A minibinder against a willow B3-domain protein

The binder covers a basic surface on a willow (Salix) protein related to the B3-domain transcription factors. Arginines and lysines project from strands, loops and a short helical stretch, with a methionine and a tyrosine among them. The structures and binding changes described here are not measurements, but come from a computer model that evaluates predicted interfaces.

Target sequence: MNYVSRFDELLDLNALHNWPIKKQLTPGDVKSGRLIIPVHDVENYIMPRLPVDKSEKLSRYRGRIFIDVYDVERETRYNMELVRKMNGRYSLEEWDQVTLTRNIQAGKGIGMSWVNGVLFFRILSD

Starting binder, 94 residues: SKKVKKKGDKIARKYRKKLSSKKYKNGPKVRKFLEKNPKLFAKVAYNVAKVLIYSEEEDLDPNELFVEALLDVLFDDDLDVDLDADDFAFFLDD

Predicted starting complex, target first:
Amino acid sequence: MNYVSRFDELLDLNALHNWPIKKQLTPGDVKSGRLIIPVHDVENYIMPRLPVDKSEKLSRYRGRIFIDVYDVERETRYNMELVRKMNGRYSLEEWDQVTLTRNIQAGKGIGMSWVNGVLFFRILSD
Amino acid sequence: SKKVKKKGDKIARKYRKKLSSKKYKNGPKVRKFLEKNPKLFAKVAYNVAKVLIYSEEEDLDPNELFVEALLDVLFDDDLDVDLDADDFAFFLDD
Repeated sequence: MNYVSRFDELLDLNALHNWPIKKQLTPGDVKSGRLIIPVHDVENYIMPRLPVDKSEKLSRYRGRIFIDVYDVERETRYNMELVRKMNGRYSLEEWDQVTLTRNIQAGKGIGMSWVNGVLFFRILSD
Repeated sequence: SKKVKKKGDKIARKYRKKLSSKKYKNGPKVRKFLEKNPKLFAKVAYNVAKVLIYSEEEDLDPNELFVEALLDVLFDDDLDVDLDADDFAFFLDD
């Protein structure tokens, strides 16, 4: 019926209980306006599922692509940049769109899933 | 790669020499930080060398790349230091 329903249609509810990308949020992830996504998770769960032109861009150091990010708890869509840093790490930039509106503490888990071009996330219980 | 390491070593010497200069007002603070983290300097220079050798980008500025690579480590590793981007701005000058 609306755009939120279309995102729900893209979600496999069983997959959202078993978030394939998980990490413990660091102080930097809650304060700095960027989220570091583990290298192995990007390379295993995101890079292989990108269109070729986007995967080529992101594979280069300082490479960046715009992606849709969806907060399943707030039902809110964002547009952010996924960036390959010179140190080989991947950062999700403009992450402060989330941290400025949510009281997220370092040490909390975050679960993420890349589905059909969208990075879905939720904050996991301790 | 031997090519990247050779260029990285040259870059590290260049910026270490700049850091030894007495011209920079905040030099002692930055110098102290980098002396406490000796392998960091070499790693940053190596990362810059990789970009200079393999990047398809035009008009790359090694000074800007060095500062960017250094800030990446500072903020990504959550180092507990009282430094920000302005403390490293002196590297931007030739």

At the outset, helices 3 and 4 of the binder gather around the target's Met86, while acidic side chains pair with its Arg34, Arg60, Arg62, Lys85 and Arg89. Every mutation is in the binder, and each variant is compared with its parent, the best design up to that point.

The first variant combines Ala69Ser and Asp72Glu, and predicted binding is essentially unchanged. Serine rests against the target's Met86 as alanine does. The longer Glu72 gives up a salt bridge to the target's Lys85 but hydrogen-bonds to the backbone of Met86 and Asn87, apparently an even trade. Neither mutation is kept.

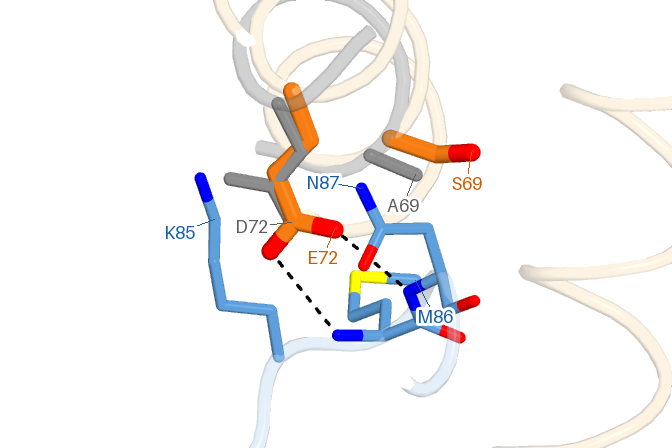
Asp72Glu and Ala69Ser near the target's Lys85, Met86 and Asn87, with old side chains gray, new ones orange and target residues blue. The close-ups each come from a single predicted structure, whose polar contacts are dashed; the text counts only contacts that most of the models share.

With Glu68Ala and Asp76Glu, predicted binding is greatly reduced, and the binder cannot be placed reliably. In the parent, Glu68 pairs with the target's Arg62 and lies against Met86, while Asp76 bridges its Arg34 and Lys85. Alanine removes both charge and bulk, a plausible cause, but the two mutations cannot be separated here. Both are discarded.

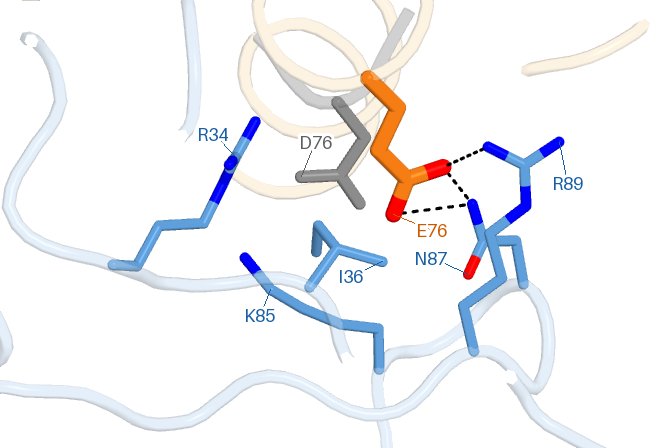
Asp76Glu among the target's Arg34, Ile36, Lys85, Asn87 and Arg89.

Glu57Ser, Leu65Met, Asp77Leu and Asp78Thr together leave predicted binding sharply reduced, with no dependable pose. They remove the carboxylates that meet the target's Arg62, Arg89 and Thr26, and alter a leucine lying against Met86. Shedding so much negative charge probably suits a basic surface poorly. The parent stays.

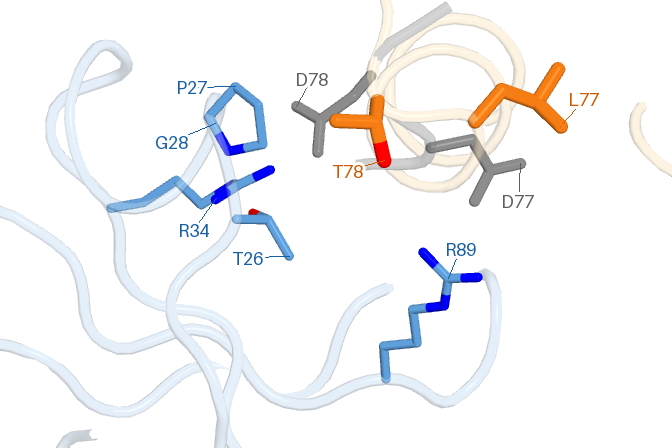
Asp78Thr and Asp77Leu, laid onto the parent's pose, near the target's Thr26, Gly28 and Arg89.

Next come Asn47Ile, Lys50Leu, Glu68Met and Asp76Glu. Predicted binding is again greatly reduced, and the set is dropped. The original residues at 47 and 50 touch the target's Met86 and Tyr61, respectively, but the new contacts are too uncertain to read. Methionine at 68 offers bulk without a charge for the target's Arg62, which may contribute.

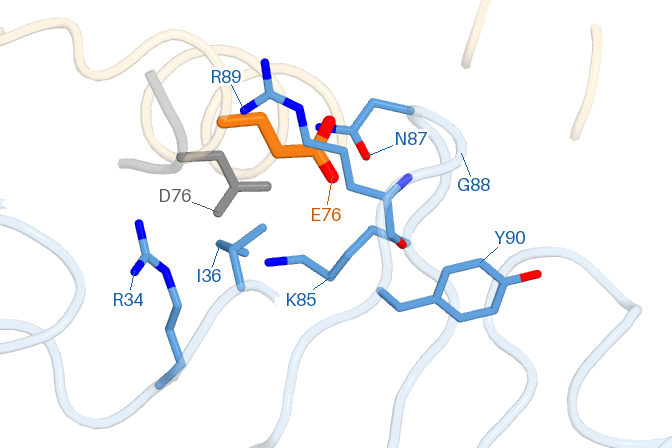
Asp76Glu, laid onto the parent's pose, near the target's Arg34, Lys85, Asn87 and Arg89.

For Glu56Ile, Leu60Val, Phe75Lys and Asp78Glu, predicted binding is reduced. Ile56 loses the salt bridge to the target's Arg60, and Val60 loses a faint contact with Arg62. Lys75 retains a backbone hydrogen bond to the target's Arg34, while Glu78 keeps its bonds to Thr26 and Gly28 and also pairs with Arg34. The overall shift toward positive charge may outweigh that gain. None is carried forward.

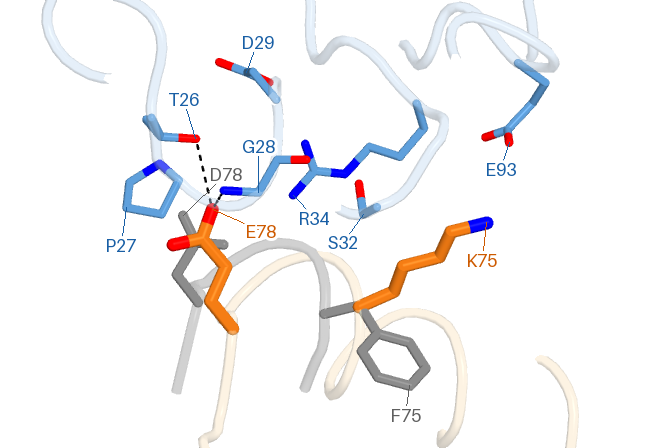
Asp78Glu and Phe75Lys near the target's Thr26, Pro27, Gly28 and Arg34.

Glu57Asn, Leu65Ala, Glu68Ile and Asp77His give greatly reduced predicted binding and no trustworthy placement. The target's Arg62 is left without its acidic partners at 57 and 68, the side chain beside Met86 at 65 shrinks, and Arg89 loses the charge at 77. Any of these could matter, and all are rejected.

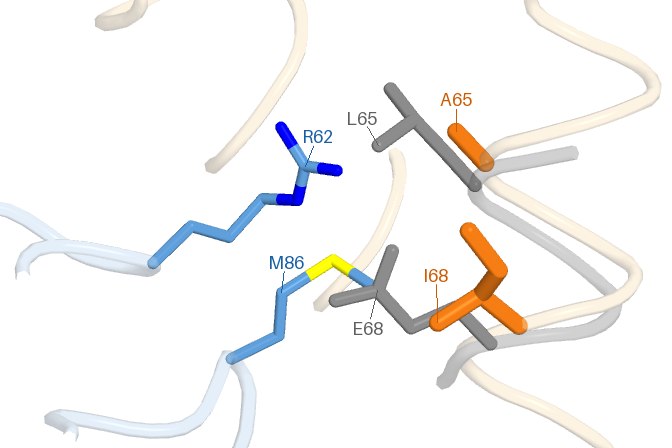
Glu68Ile and Leu65Ala, laid onto the parent's pose, beside the target's Arg62 and Met86.

Lys50Arg is tried alone, and predicted binding is improved. Like lysine, the arginine in helix 3 lies against the target's Tyr61, but it also hydrogen-bonds to the backbone of Met86. Its longer reach and forked guanidinium group probably let it serve both sites with no change in charge. This variant becomes the parent.

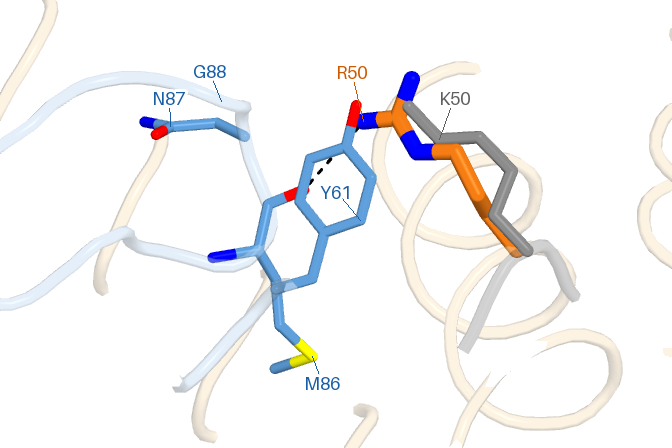
Lys50Arg beside the target's Tyr61, Met86 and Asn87.

On adding Val51Tyr, Val73Glu, Asp77Asn and Ala85Val, predicted binding is improved again. Tyr51 keeps valine's contacts with the target's Arg62 and Met86, extends to Tyr61 and hydrogen-bonds to Arg62. Glu73 turns a glancing contact with the target's Asn87 into a hydrogen bond, while Val85 lies outside the interface. The binder's salt bridges from 77 to Arg89 and from Asp72 to Lys85 are lost. The ring and new hydrogen bonds may more than compensate, though no single mutation can be credited. All four pass into the new parent.

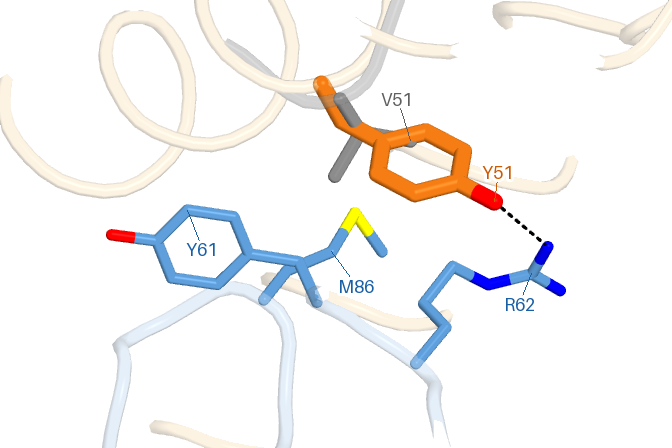
Val51Tyr against the target's Tyr61, Arg62 and Met86.

Leu71Val leaves predicted binding practically unchanged. The leucine in helix 4 only grazes the target's Arg34, and valine makes no lasting contact. The binder's Asp78 also slips off the target's Pro27, apparently at little cost. Leucine is retained.

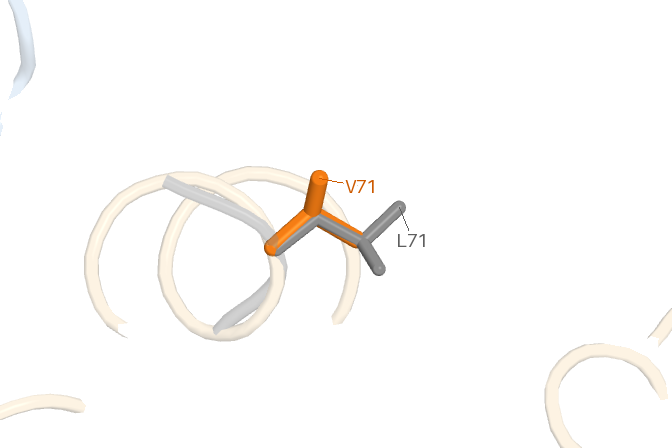
Leu71Val, with no target residue near enough to draw.

When Asp76Glu is made by itself, predicted binding is about unchanged. Glutamate holds on to the target's Asn87 and Arg89 and touches Ile36, but gives up the salt bridges to Arg34 and Lys85. The binder's Asp72 takes up Lys85, while its Asp78 loses the bonds to Thr26 and Gly28. Aspartate stays. This tolerance points suspicion at position 68 in the earlier variants containing Asp76Glu, although their parent was different.

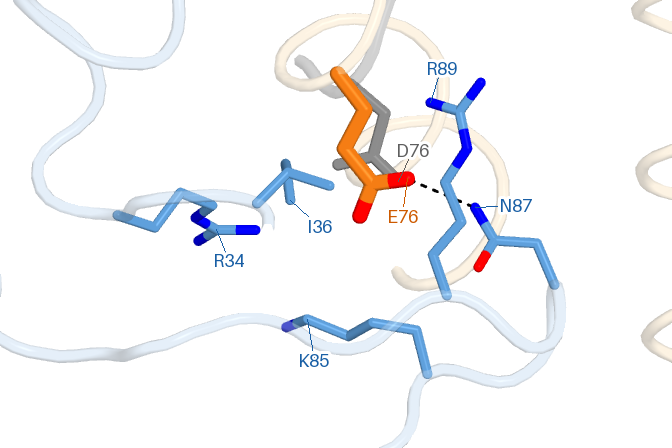
Asp76Glu within the target's cluster of Arg34, Ile36, Lys85, Asn87 and Arg89.

The pair Phe75Arg and Asp78Ile also leaves predicted binding largely unchanged. Position 75 exchanges packing against the target's Arg34 for a backbone hydrogen bond to it. Ile78 still touches the target's Pro27 but loses the bonds to Thr26 and Gly28. This edge seems permissive, so added positive charge is not always costly. The pair is set aside.

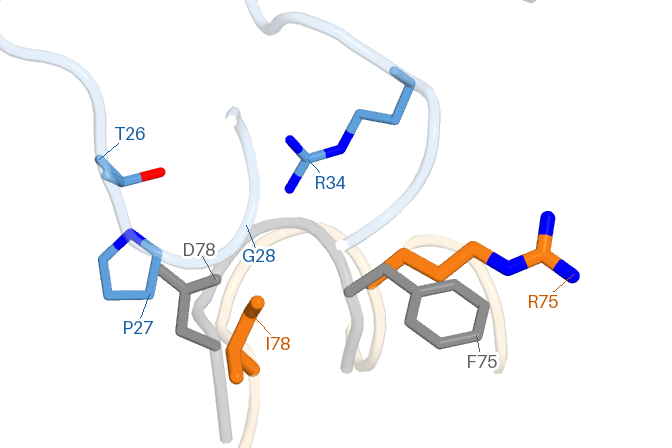
Asp78Ile and Phe75Arg near the target's Thr26, Pro27, Gly28 and Arg34.

With Val48Leu joined to Asp76Glu, predicted binding is effectively unchanged. Leu48, like valine, only brushes the target's Met86, so its extra bulk appears to go unused. Glu76 rearranges as before, and the binder's Asp72 again pairs with the target's Lys85. The parent stands.

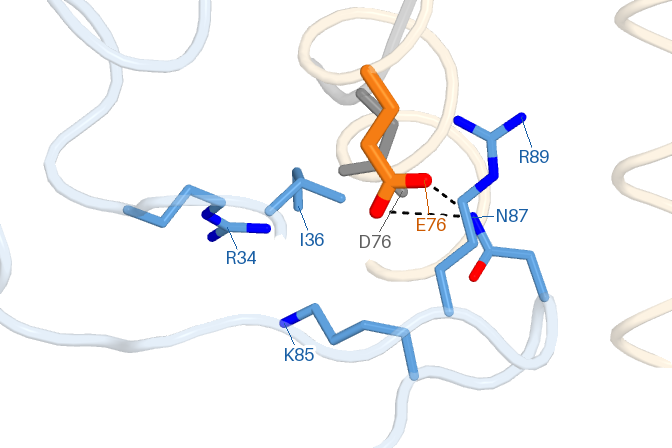
Asp76Glu near the target's Arg34, Lys85, Asn87 and Arg89.

Gly27Ala and Asn47Leu yield improved predicted binding. Ala27, in helix 2, has no stable contact with the target, and Leu47 stays against the target's Asn87 while leaving Met86. Elsewhere, the binder's Phe75 moves from the target's Arg34 to Lys31, which also gains a hydrogen bond from the backbone of the binder's Leu83. These contacts do not clearly explain the gain. Both new residues favor helices more than those they replace, so a steadier fold is one possibility. Both are carried forward.

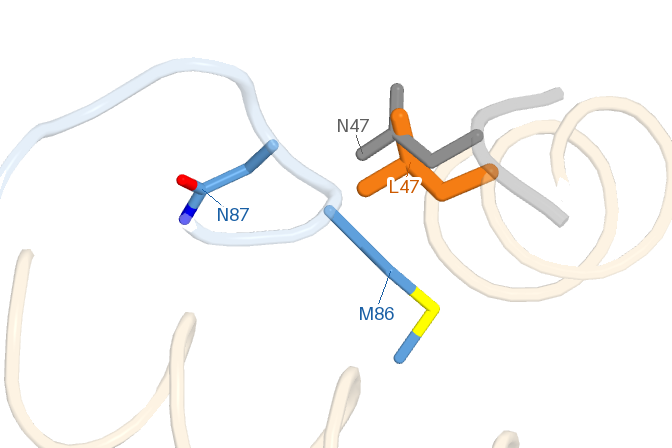
Asn47Leu beside the target's Met86 and Asn87.

After Leu19Val, predicted binding is nearly unchanged. Neither side chain at this helix 1 position engages the target. The binder's Phe75 and Leu83 lose their contacts with the target's Lys31, suggesting that these contribute little. The mutation is not adopted.

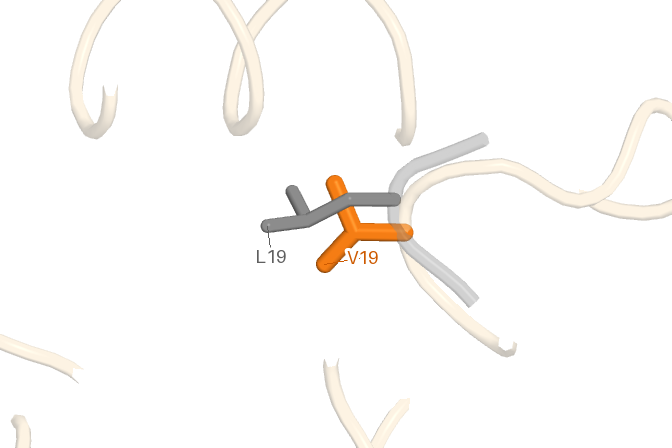
Leu19Val, with no target residue close enough to show.

Lys43Arg, Leu47Phe, Tyr51Trp and Leu65Phe result in strongly reduced predicted binding, and the model settles on no convincing pose. Position 43 remains positive near the target's Arg89. The other mutations enlarge side chains already fitted against its Tyr61, Arg62, Met86 and Asn87, so crowding is a reasonable but unproven explanation. The parent is kept.

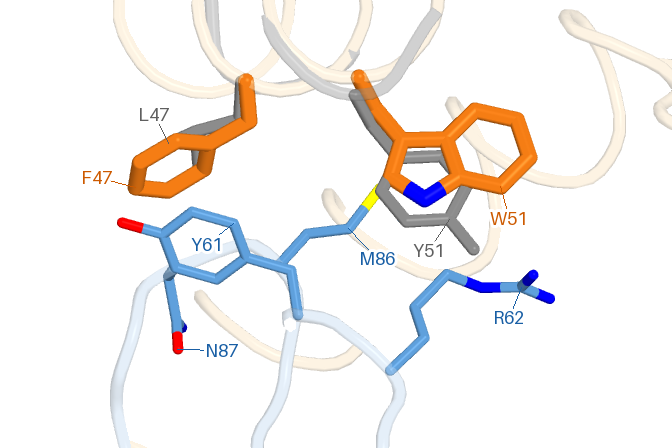
Tyr51Trp and Leu47Phe, laid onto the parent's pose, near the target's Tyr61, Arg62, Met86 and Asn87.

Under Leu71Val and Val81Asp, predicted binding is more or less unchanged. Position 71 still only skims the target's Arg34. The backbone hydrogen bonds from the binder's loop residues 81 and 83 to the target's Lys31 disappear, and the new aspartate finds no steady partner. Neither mutation is kept.

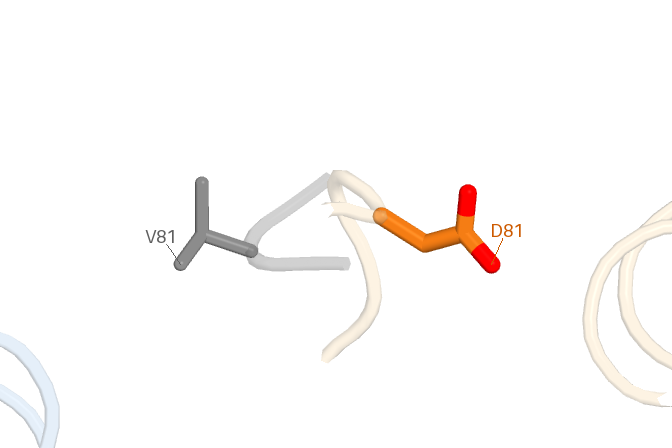
Val81Asp, with the old binder laid onto the new pose and no target residue close enough to draw.

The best design overall carries Gly27Ala, Asn47Leu, Lys50Arg, Val51Tyr, Val73Glu, Asp77Asn and Ala85Val. Its predicted binding is greatly improved over the start, and its interface is modelled with confidence.

Final binder: SKKVKKKGDKIARKYRKKLSSKKYKNAPKVRKFLEKNPKLFAKVAYLVARYLIYSEEEDLDPNELFVEALLDELFDNDLDVDLDVDDFAFFLDD

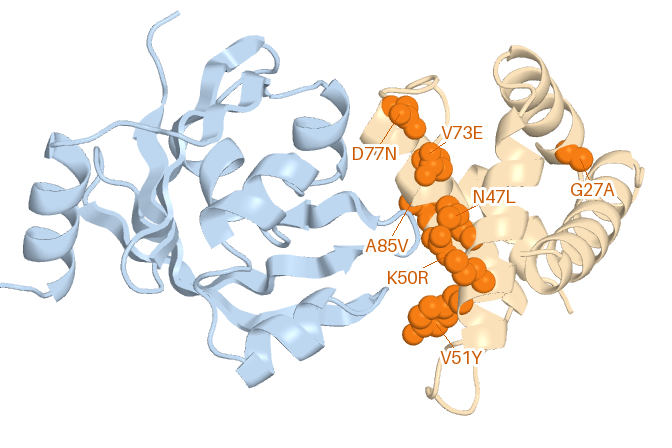
The final complex, with the target pale blue, the binder pale orange and side chains that differ from the start as orange spheres.

The predictions favor a binder that encloses the target's Met86 and supplies acidic partners for the basic residues around it. The binder's Tyr51, Leu65, Glu68 and Ala69 form that enclosure, and its Glu57 and Glu68 pair with the target's Arg62. Arginine at 50, the only gain traced to a single mutation, links the target's Tyr61 to the backbone of Met86. The binder's Leu47 and Glu73 meet the target's Asn87, and either aspartate or glutamate at 76 serves Asn87 and Arg89. Binder positions 71, 75, 78 and 81 appear more forgiving.

The predictions argue against stripping the acids that face the target's Arg62 or loading several larger rings around its Met86. Every variant that replaces the binder's Glu57, Leu65 or Glu68 has much weaker predicted binding, though always with other mutations present, so the individual importance of these residues remains an inference.